Client: This site mixes exposed aromatic and aliphatic side chains with charged ones, so a binder must cover greasy surface without stranding a charge. The target is a TonB-dependent receptor from Tamlana, possibly just one domain, and the binder is a 66-residue minibinder.

Target: MKHFLIALSFVFTGTLFAQNSNTISGELFDAELENTPLAFAEVLIKETGEKTLTNAEGSFKLNATQNTDYTLVFSFAGYDNKEVSIKTASKGNKTLKVMLHAKTISFEDLAMALAKAENKTTTPNN

Starting binder: SEKREELLKRVQKLKRKVREEFQKKVQEKVEGIEDEEEKFEIVRKVFEDGFQEELMEKIKELLKEL

Predicted complex (target, then binder):
Amino acid sequence: MKHFLIALSFVFTGTLFAQNSNTISGELFDAELENTPLAFAEVLIKETGEKTLTNAEGSFKLNATQNTDYTLVFSFAGYDNKEVSIKTASKGNKTLKVMLHAKTISFEDLAMALAKAENKTTTPNN
Amino acid sequence: SEKREELLKRVQKLKRKVREEFQKKVQEKVEGIEDEEEKFEIVRKVFEDGFQEELMEKIKELLKEL
Repeated sequence: MKHFLIALSFVFTGTLFAQNSNTISGELFDAELENTPLAFAEVLIKETGEKTLTNAEGSFKLNATQNTDYTLVFSFAGYDNKEVSIKTASKGNKTLKVMLHAKTISFEDLAMALAKAENKTTTPNN
Repeated sequence: SEKREELLKRVQKLKRKVREEFQKKVQEKVEGIEDEEEKFEIVRKVFEDGFQEELMEKIKELLKEL
């Protein structure tokens, strides 16, 4: 009789943990080039600190808890960061489709960058 | 002006091209690696150590044509 209670408790504990797990998944693209995935971008859950990289297709997957609010931070070199708020479902989640905007290079930024480069190249090569 | 806008367009195109080259470098370096922390370090090194320098080098080459 005691072995039945122990086994039943173990089964319930295992079932409870499985019910709480969830997966956040999606794809990350360039906002200006519709079919261009952003590979090796960082996706961070702000609340937990868990992070991953997008793959070659721009896809990502993160572990999460069901019925929970999360803030995803998408970061990629040369792109504006983006925060996306989601609430995980009690079942499957929708696959996210996220677009990042490349930082625009202004004439002032270009002029400053060229001034730095010119200081390195002002030495005559004769 | 029209020439300024054209130059900025060409610089944006160079930036995209350099980004794609660096993404290919990362893809090659992370192949077969399962450890996420190791992959993050590779991505960081590839982009932090080389992306801006390569971009500036290509911009300087572009400007020599002007």

Consultant: All structures and binding outcomes here are computed, not measured. Each step edits the best binder so far, the parent, and is compared with it.

Client: What does Q12→R + K60→E do?

Consultant: Q12 grazes target T104 and I105; K60 has no lasting partner. Predicted affinity is about level, so the parent stays. R12 and E60 only brush target E32 and A117, respectively.

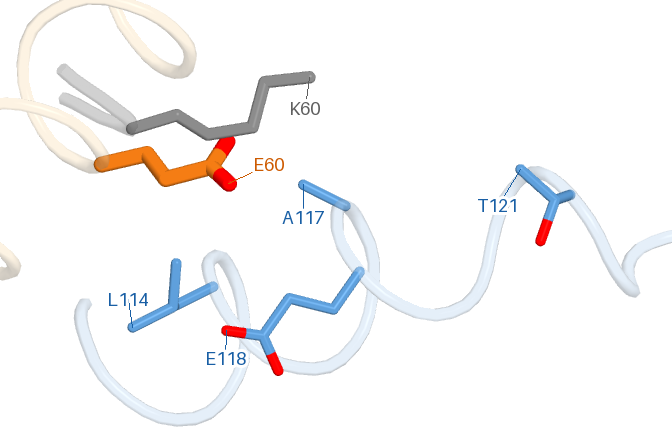
K60→E near target L114, A117 and E118, with the old side chain gray, the new orange and the target blue. Only one of the repeated predictions is pictured each time, with dashes for its possible hydrogen bonds; only those that persist from model to model count as bonds in the text.

Client: And Q12→L + K39→E?

Consultant: Q12 changes again, along with K39, which skims target L53. The modelled interaction gets weaker. No reliable pose emerges to show why.

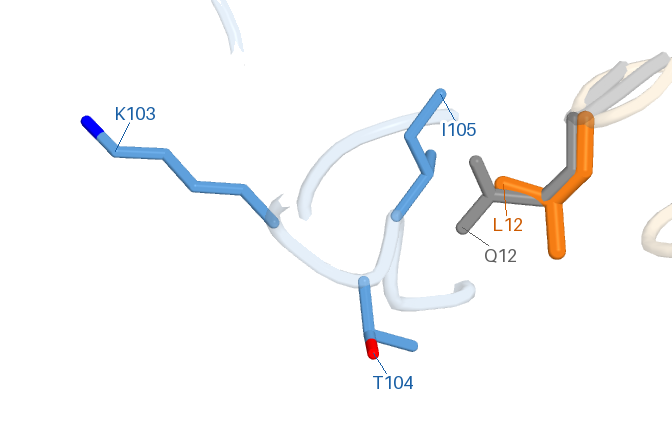
Q12→L, laid onto the parent's pose, beside target K103, T104 and I105.

Client: What about R19→V + V43→E?

Consultant: R19 lies against target F76 and Y79, hydrogen-bonding to the latter; V43 covers target F40 and L53. This is predicted to bind worse, with uncertain placement. A carboxylate on that greasy patch may be costly.

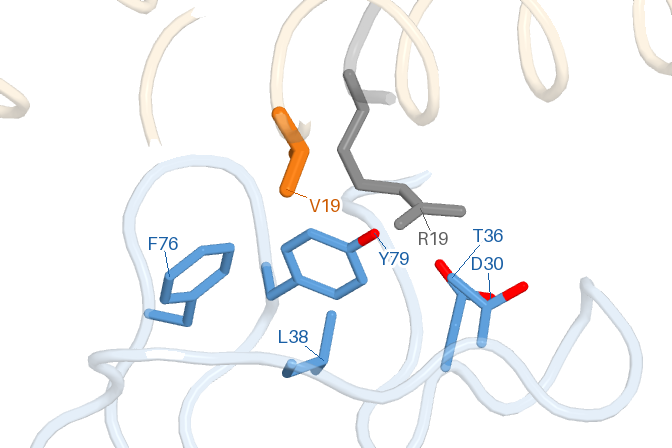
R19→V near target D30, F76 and Y79.

Client: K15→R + R16→Y + K64→R?

Consultant: On the first helix, K15 brushes target K103 and I105, and R16 rests on target L33; K64, on the third, has no steady partner. The modelled interface improves, making this the parent. R15 hydrogen-bonds to the backbone of target G78 and K103, Y16 keeps target L33 and bonds to E32, and R64 grazes target E118. The added hydrogen bonds probably help, though no edit is isolated.

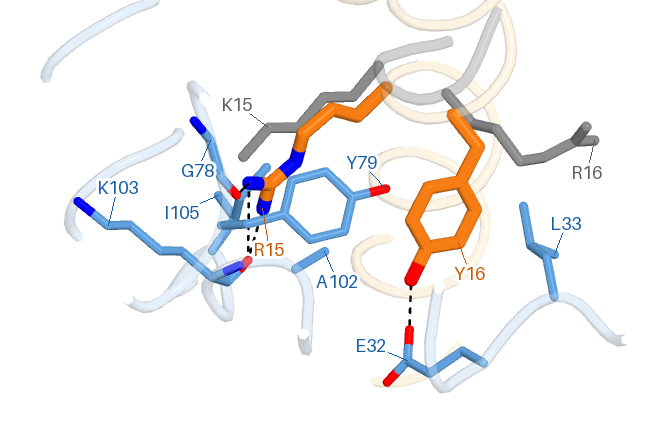
K15→R + R16→Y among target E32, L33, G78 and K103.

Client: How does Q12→R + K39→E + F47→P fare?

Consultant: Q12 now skims target E32, A102 and K103, K39 skims target L53, and F47 covers target F76 and A77. Predicted affinity falls, and the pose is unresolved. Proline may distort the second helix, but K39→E could also contribute.

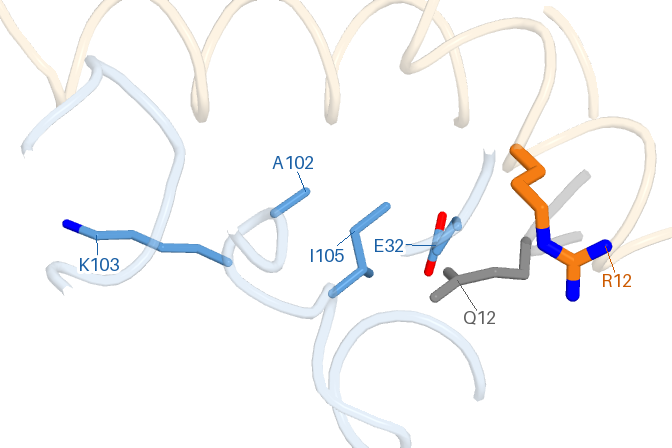
Q12→R near target E32, A102 and K103.

Client: And R15→A + E36→S + L63→E?

Consultant: R15 holds those backbone bonds, E36 grazes target T52 and L53, and L63 meets target L114. The modelled interface deteriorates sharply, leaving no trustworthy pose. Plausibly, alanine cannot reach across and glutamate suits a leucine neighbour poorly.

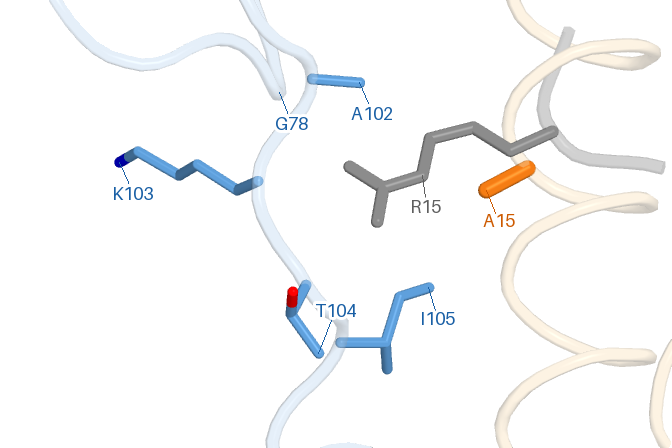
R15→A beside target G78, K103 and I105.

Client: What about R15→Y alone?

Consultant: Replacing the arginine that bonds to target G78 and K103 is predicted to be tolerated, with the parent retained. Y15 bonds to target A77's backbone and leans on Y79, perhaps offsetting the lost bonds, including binder Y16's to target E32.

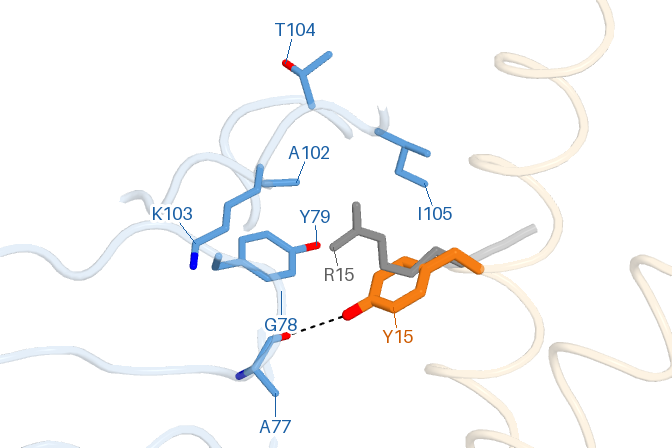
R15→Y near target A77, G78, Y79 and K103.

Client: R19→M + V26→L + F40→A?

Consultant: R19 contacts target L38, F76 and Y79, and V26 touches target F40. The binder's own F40 spans target E42, K51, T52 and L53. The variant is predicted to bind worse. M19 retains only target F76, L26 keeps its partner, and A40 scarcely reaches the strands. Losing the broad ring likely hurts, despite a new bond from binder E36 to target T52.

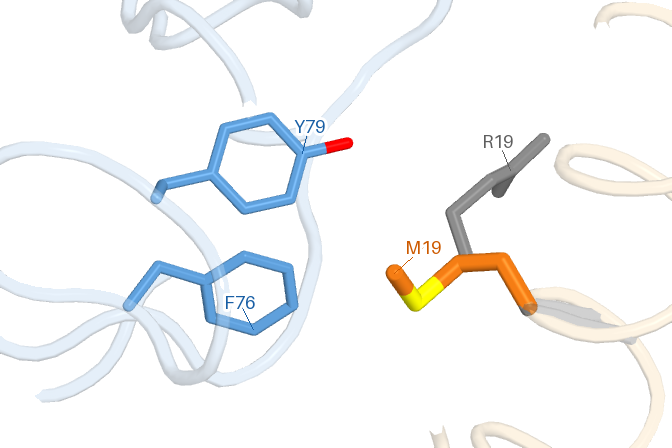
R19→M by target F76 and Y79, with the parent laid onto the new pose.

Client: What happens with Q27→E + K39→I?

Consultant: Q27 rests on target F40, while K39 grazes target L53. The modelled interaction gets weaker. Both replacements keep those contacts, but binder L7 and L8 lose target F107 and S106, which may matter.

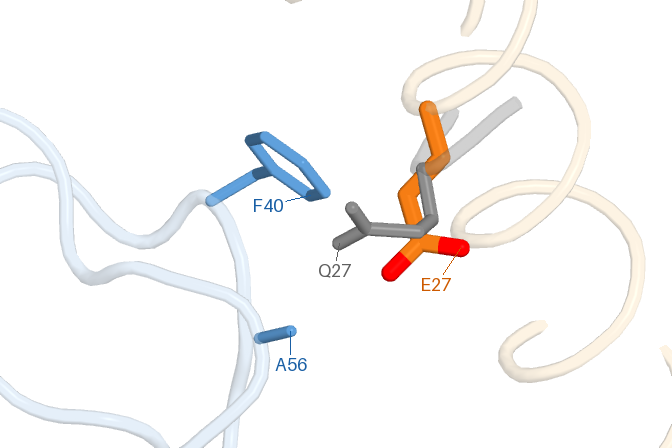
Q27→E beside target F40 and A56.

Client: And R15→Y + Q23→M?

Consultant: R15 bonds to the target backbone, and Q23 touches target F76. The pair is predicted to be damaging. M23 adds target L38, but Y15 makes only glancing contacts and Y16 loses its hydrogen bond. Since Y15 alone appears tolerated, methionine or the combination is the likely cause.

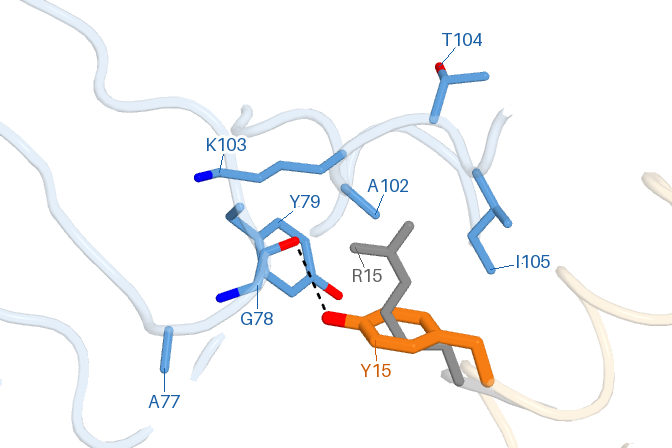
R15→Y near target A77, G78, Y79 and A102.

Client: F40→Y + V43→M?

Consultant: Binder F40 lies across the target's strands, with V43 alongside on target F40 and L53. Predicted affinity falls steeply. No dependable pose results; perhaps this patch cannot fit the extra bulk.

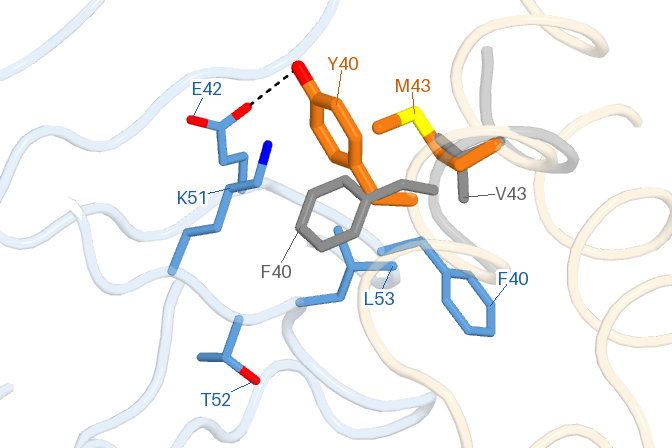
F40→Y + V43→M against target F40, E42, K51, T52 and L53.

Client: What does F47→L do?

Consultant: F47 sits on target F76 and A77. Leucine is predicted to be advantageous and is carried forward. It keeps only target F76, so contacts alone don't explain the gain; a smaller hydrophobe may fit more comfortably.

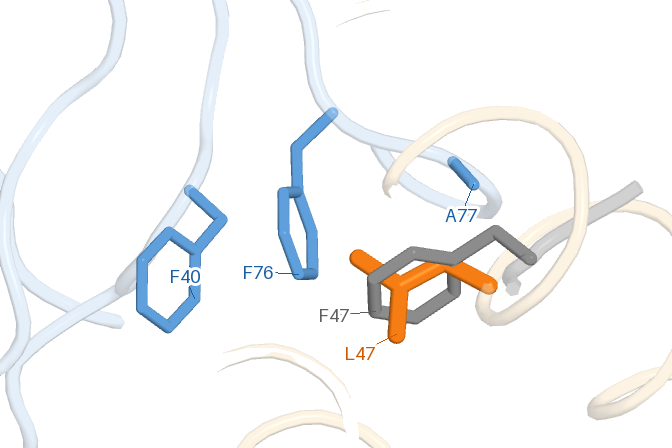
F47→L near target F40, F76 and A77.

Client: How about Q12→F + K39→A?

Consultant: Q12 lightly touches target E32 and A102, as K39 does target L53. The modelled interface deteriorates. F12 presses on target E32, and A39 loses contact. A nonpolar ring may be a poor neighbour for that carboxylate.

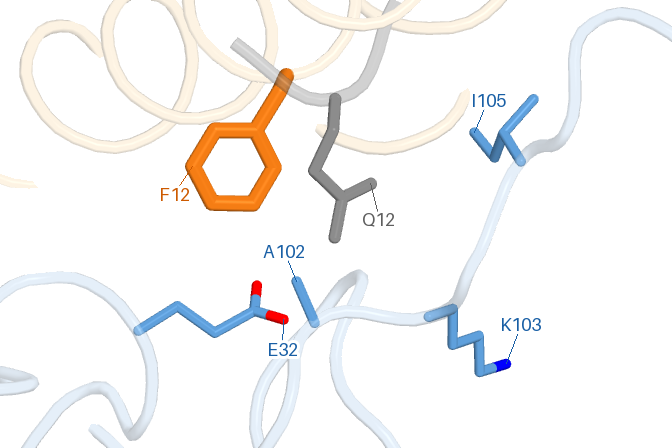
Q12→F beside target E32 and A102.

Client: F22→R + Q27→E + E28→K?

Consultant: Of these, only Q27 has a steady partner, target F40. This is predicted to bind better and becomes the parent. E27 adds target A56 and binder E36 bonds to target T52, while R22 and K28 stay unengaged. Q27→E also appears in an unfavorable step, so the cause is unclear.

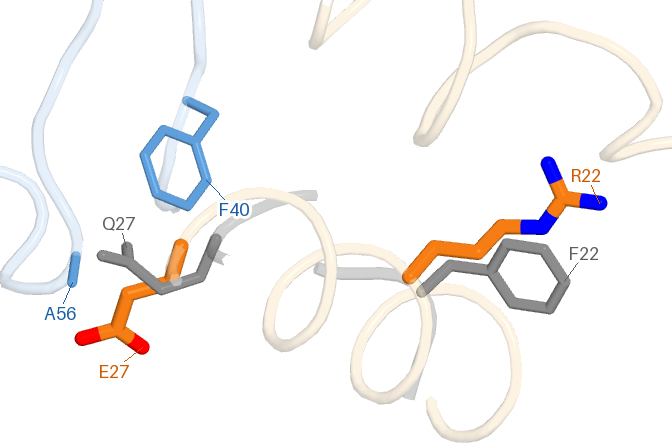
Q27→E + F22→R with target F40 and A56.

Client: And R4→E + R19→E + F40→H?

Consultant: R4 rests on target F107, R19 now also forms a salt bridge with target D30, and binder F40 covers the strands. The modelled interaction gets far weaker, with no settled pose. E19 may repel target D30, and histidine offers less greasy surface than phenylalanine.

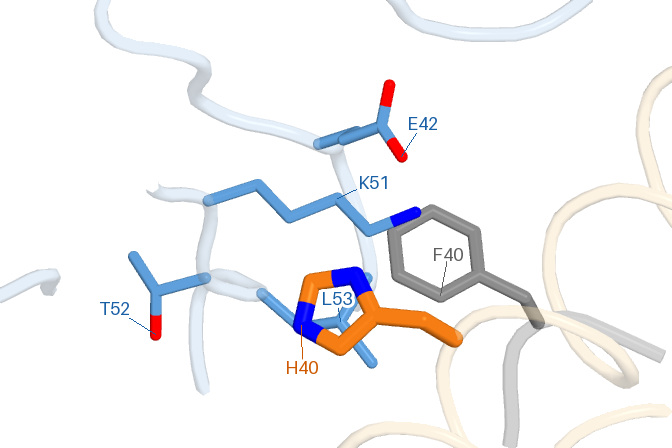
F40→H against target E42, K51, T52 and L53.

Client: What about R19→I + K60→E?

Consultant: R19 engages target D30, F76 and Y79; K60 now touches target A117. Predicted affinity rises, and both edits are kept. I19 gives up the polar bonds but holds both rings, E60 grazes target K116, and binder F51 gains target G78. Nonpolar packing may suffice at position 19; the earlier valine and methionine come with other edits that could explain their setbacks.

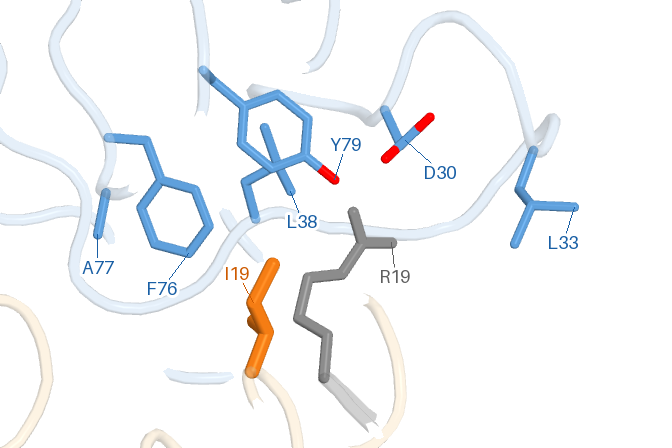
R19→I near target D30, F76 and Y79.

Client: Q12→R + K39→I + D49→K?

Consultant: Q12 and K39 brush target E32 and L53, respectively, while D49, in a loop, has no stable contact. Predicted binding is essentially unchanged, so the parent stands. R12 forms a salt bridge with target E32, but Y16 loses its bond there, possibly an even trade.

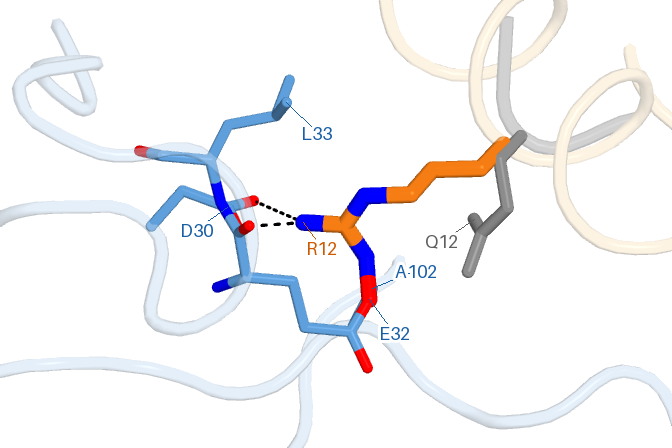
Q12→R beside target D30, E32 and L33.

Client: Which design comes out best?

Consultant: The one carrying K15→R + R16→Y + R19→I + F22→R + Q27→E + E28→K + F47→L + K60→E + K64→R, which is predicted to bind far better than the start.

Final binder: SEKREELLKRVQKLRYKVIEERQKKVEKKVEGIEDEEEKFEIVRKVLEDGFQEELMEKIEELLREL

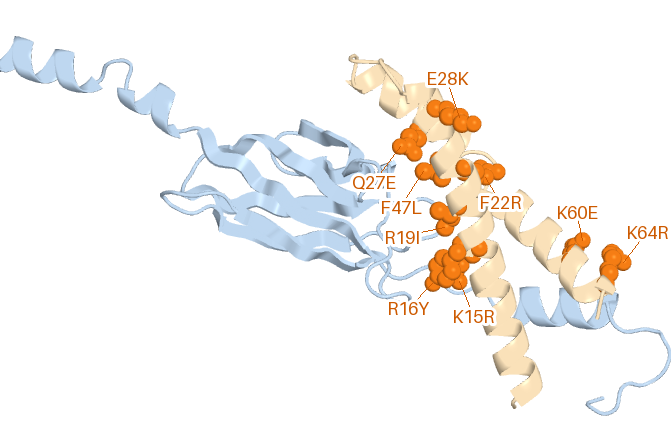
The final complex, target pale blue and binder pale orange, with side chains that differ from the start as orange spheres.

Client: So what does this target want?

Consultant: The predictions favor a long, mostly hydrophobic face. Binder I19 and L47 cover the target's F76 and Y79 patch with aliphatic side chains. Binder V26, E27 and V30 surround target F40, while binder F40 and V43 lie on the strands around target L53, where phenylalanine and valine fare best. Binder L8, V11 and L63 meet target L110, I105 and L114, respectively.

At the edges, the models favor hydrogen-bonding side chains: Y16 for target E32, and Q23 for the backbone of target A39. Position 15 suits arginine or, less consistently, tyrosine. Although the evidence comes from combined edits, the predictions argue against acids at binder positions 19, 39, 43 and 63, proline in the second helix, and a smaller or more polar side chain at binder position 40.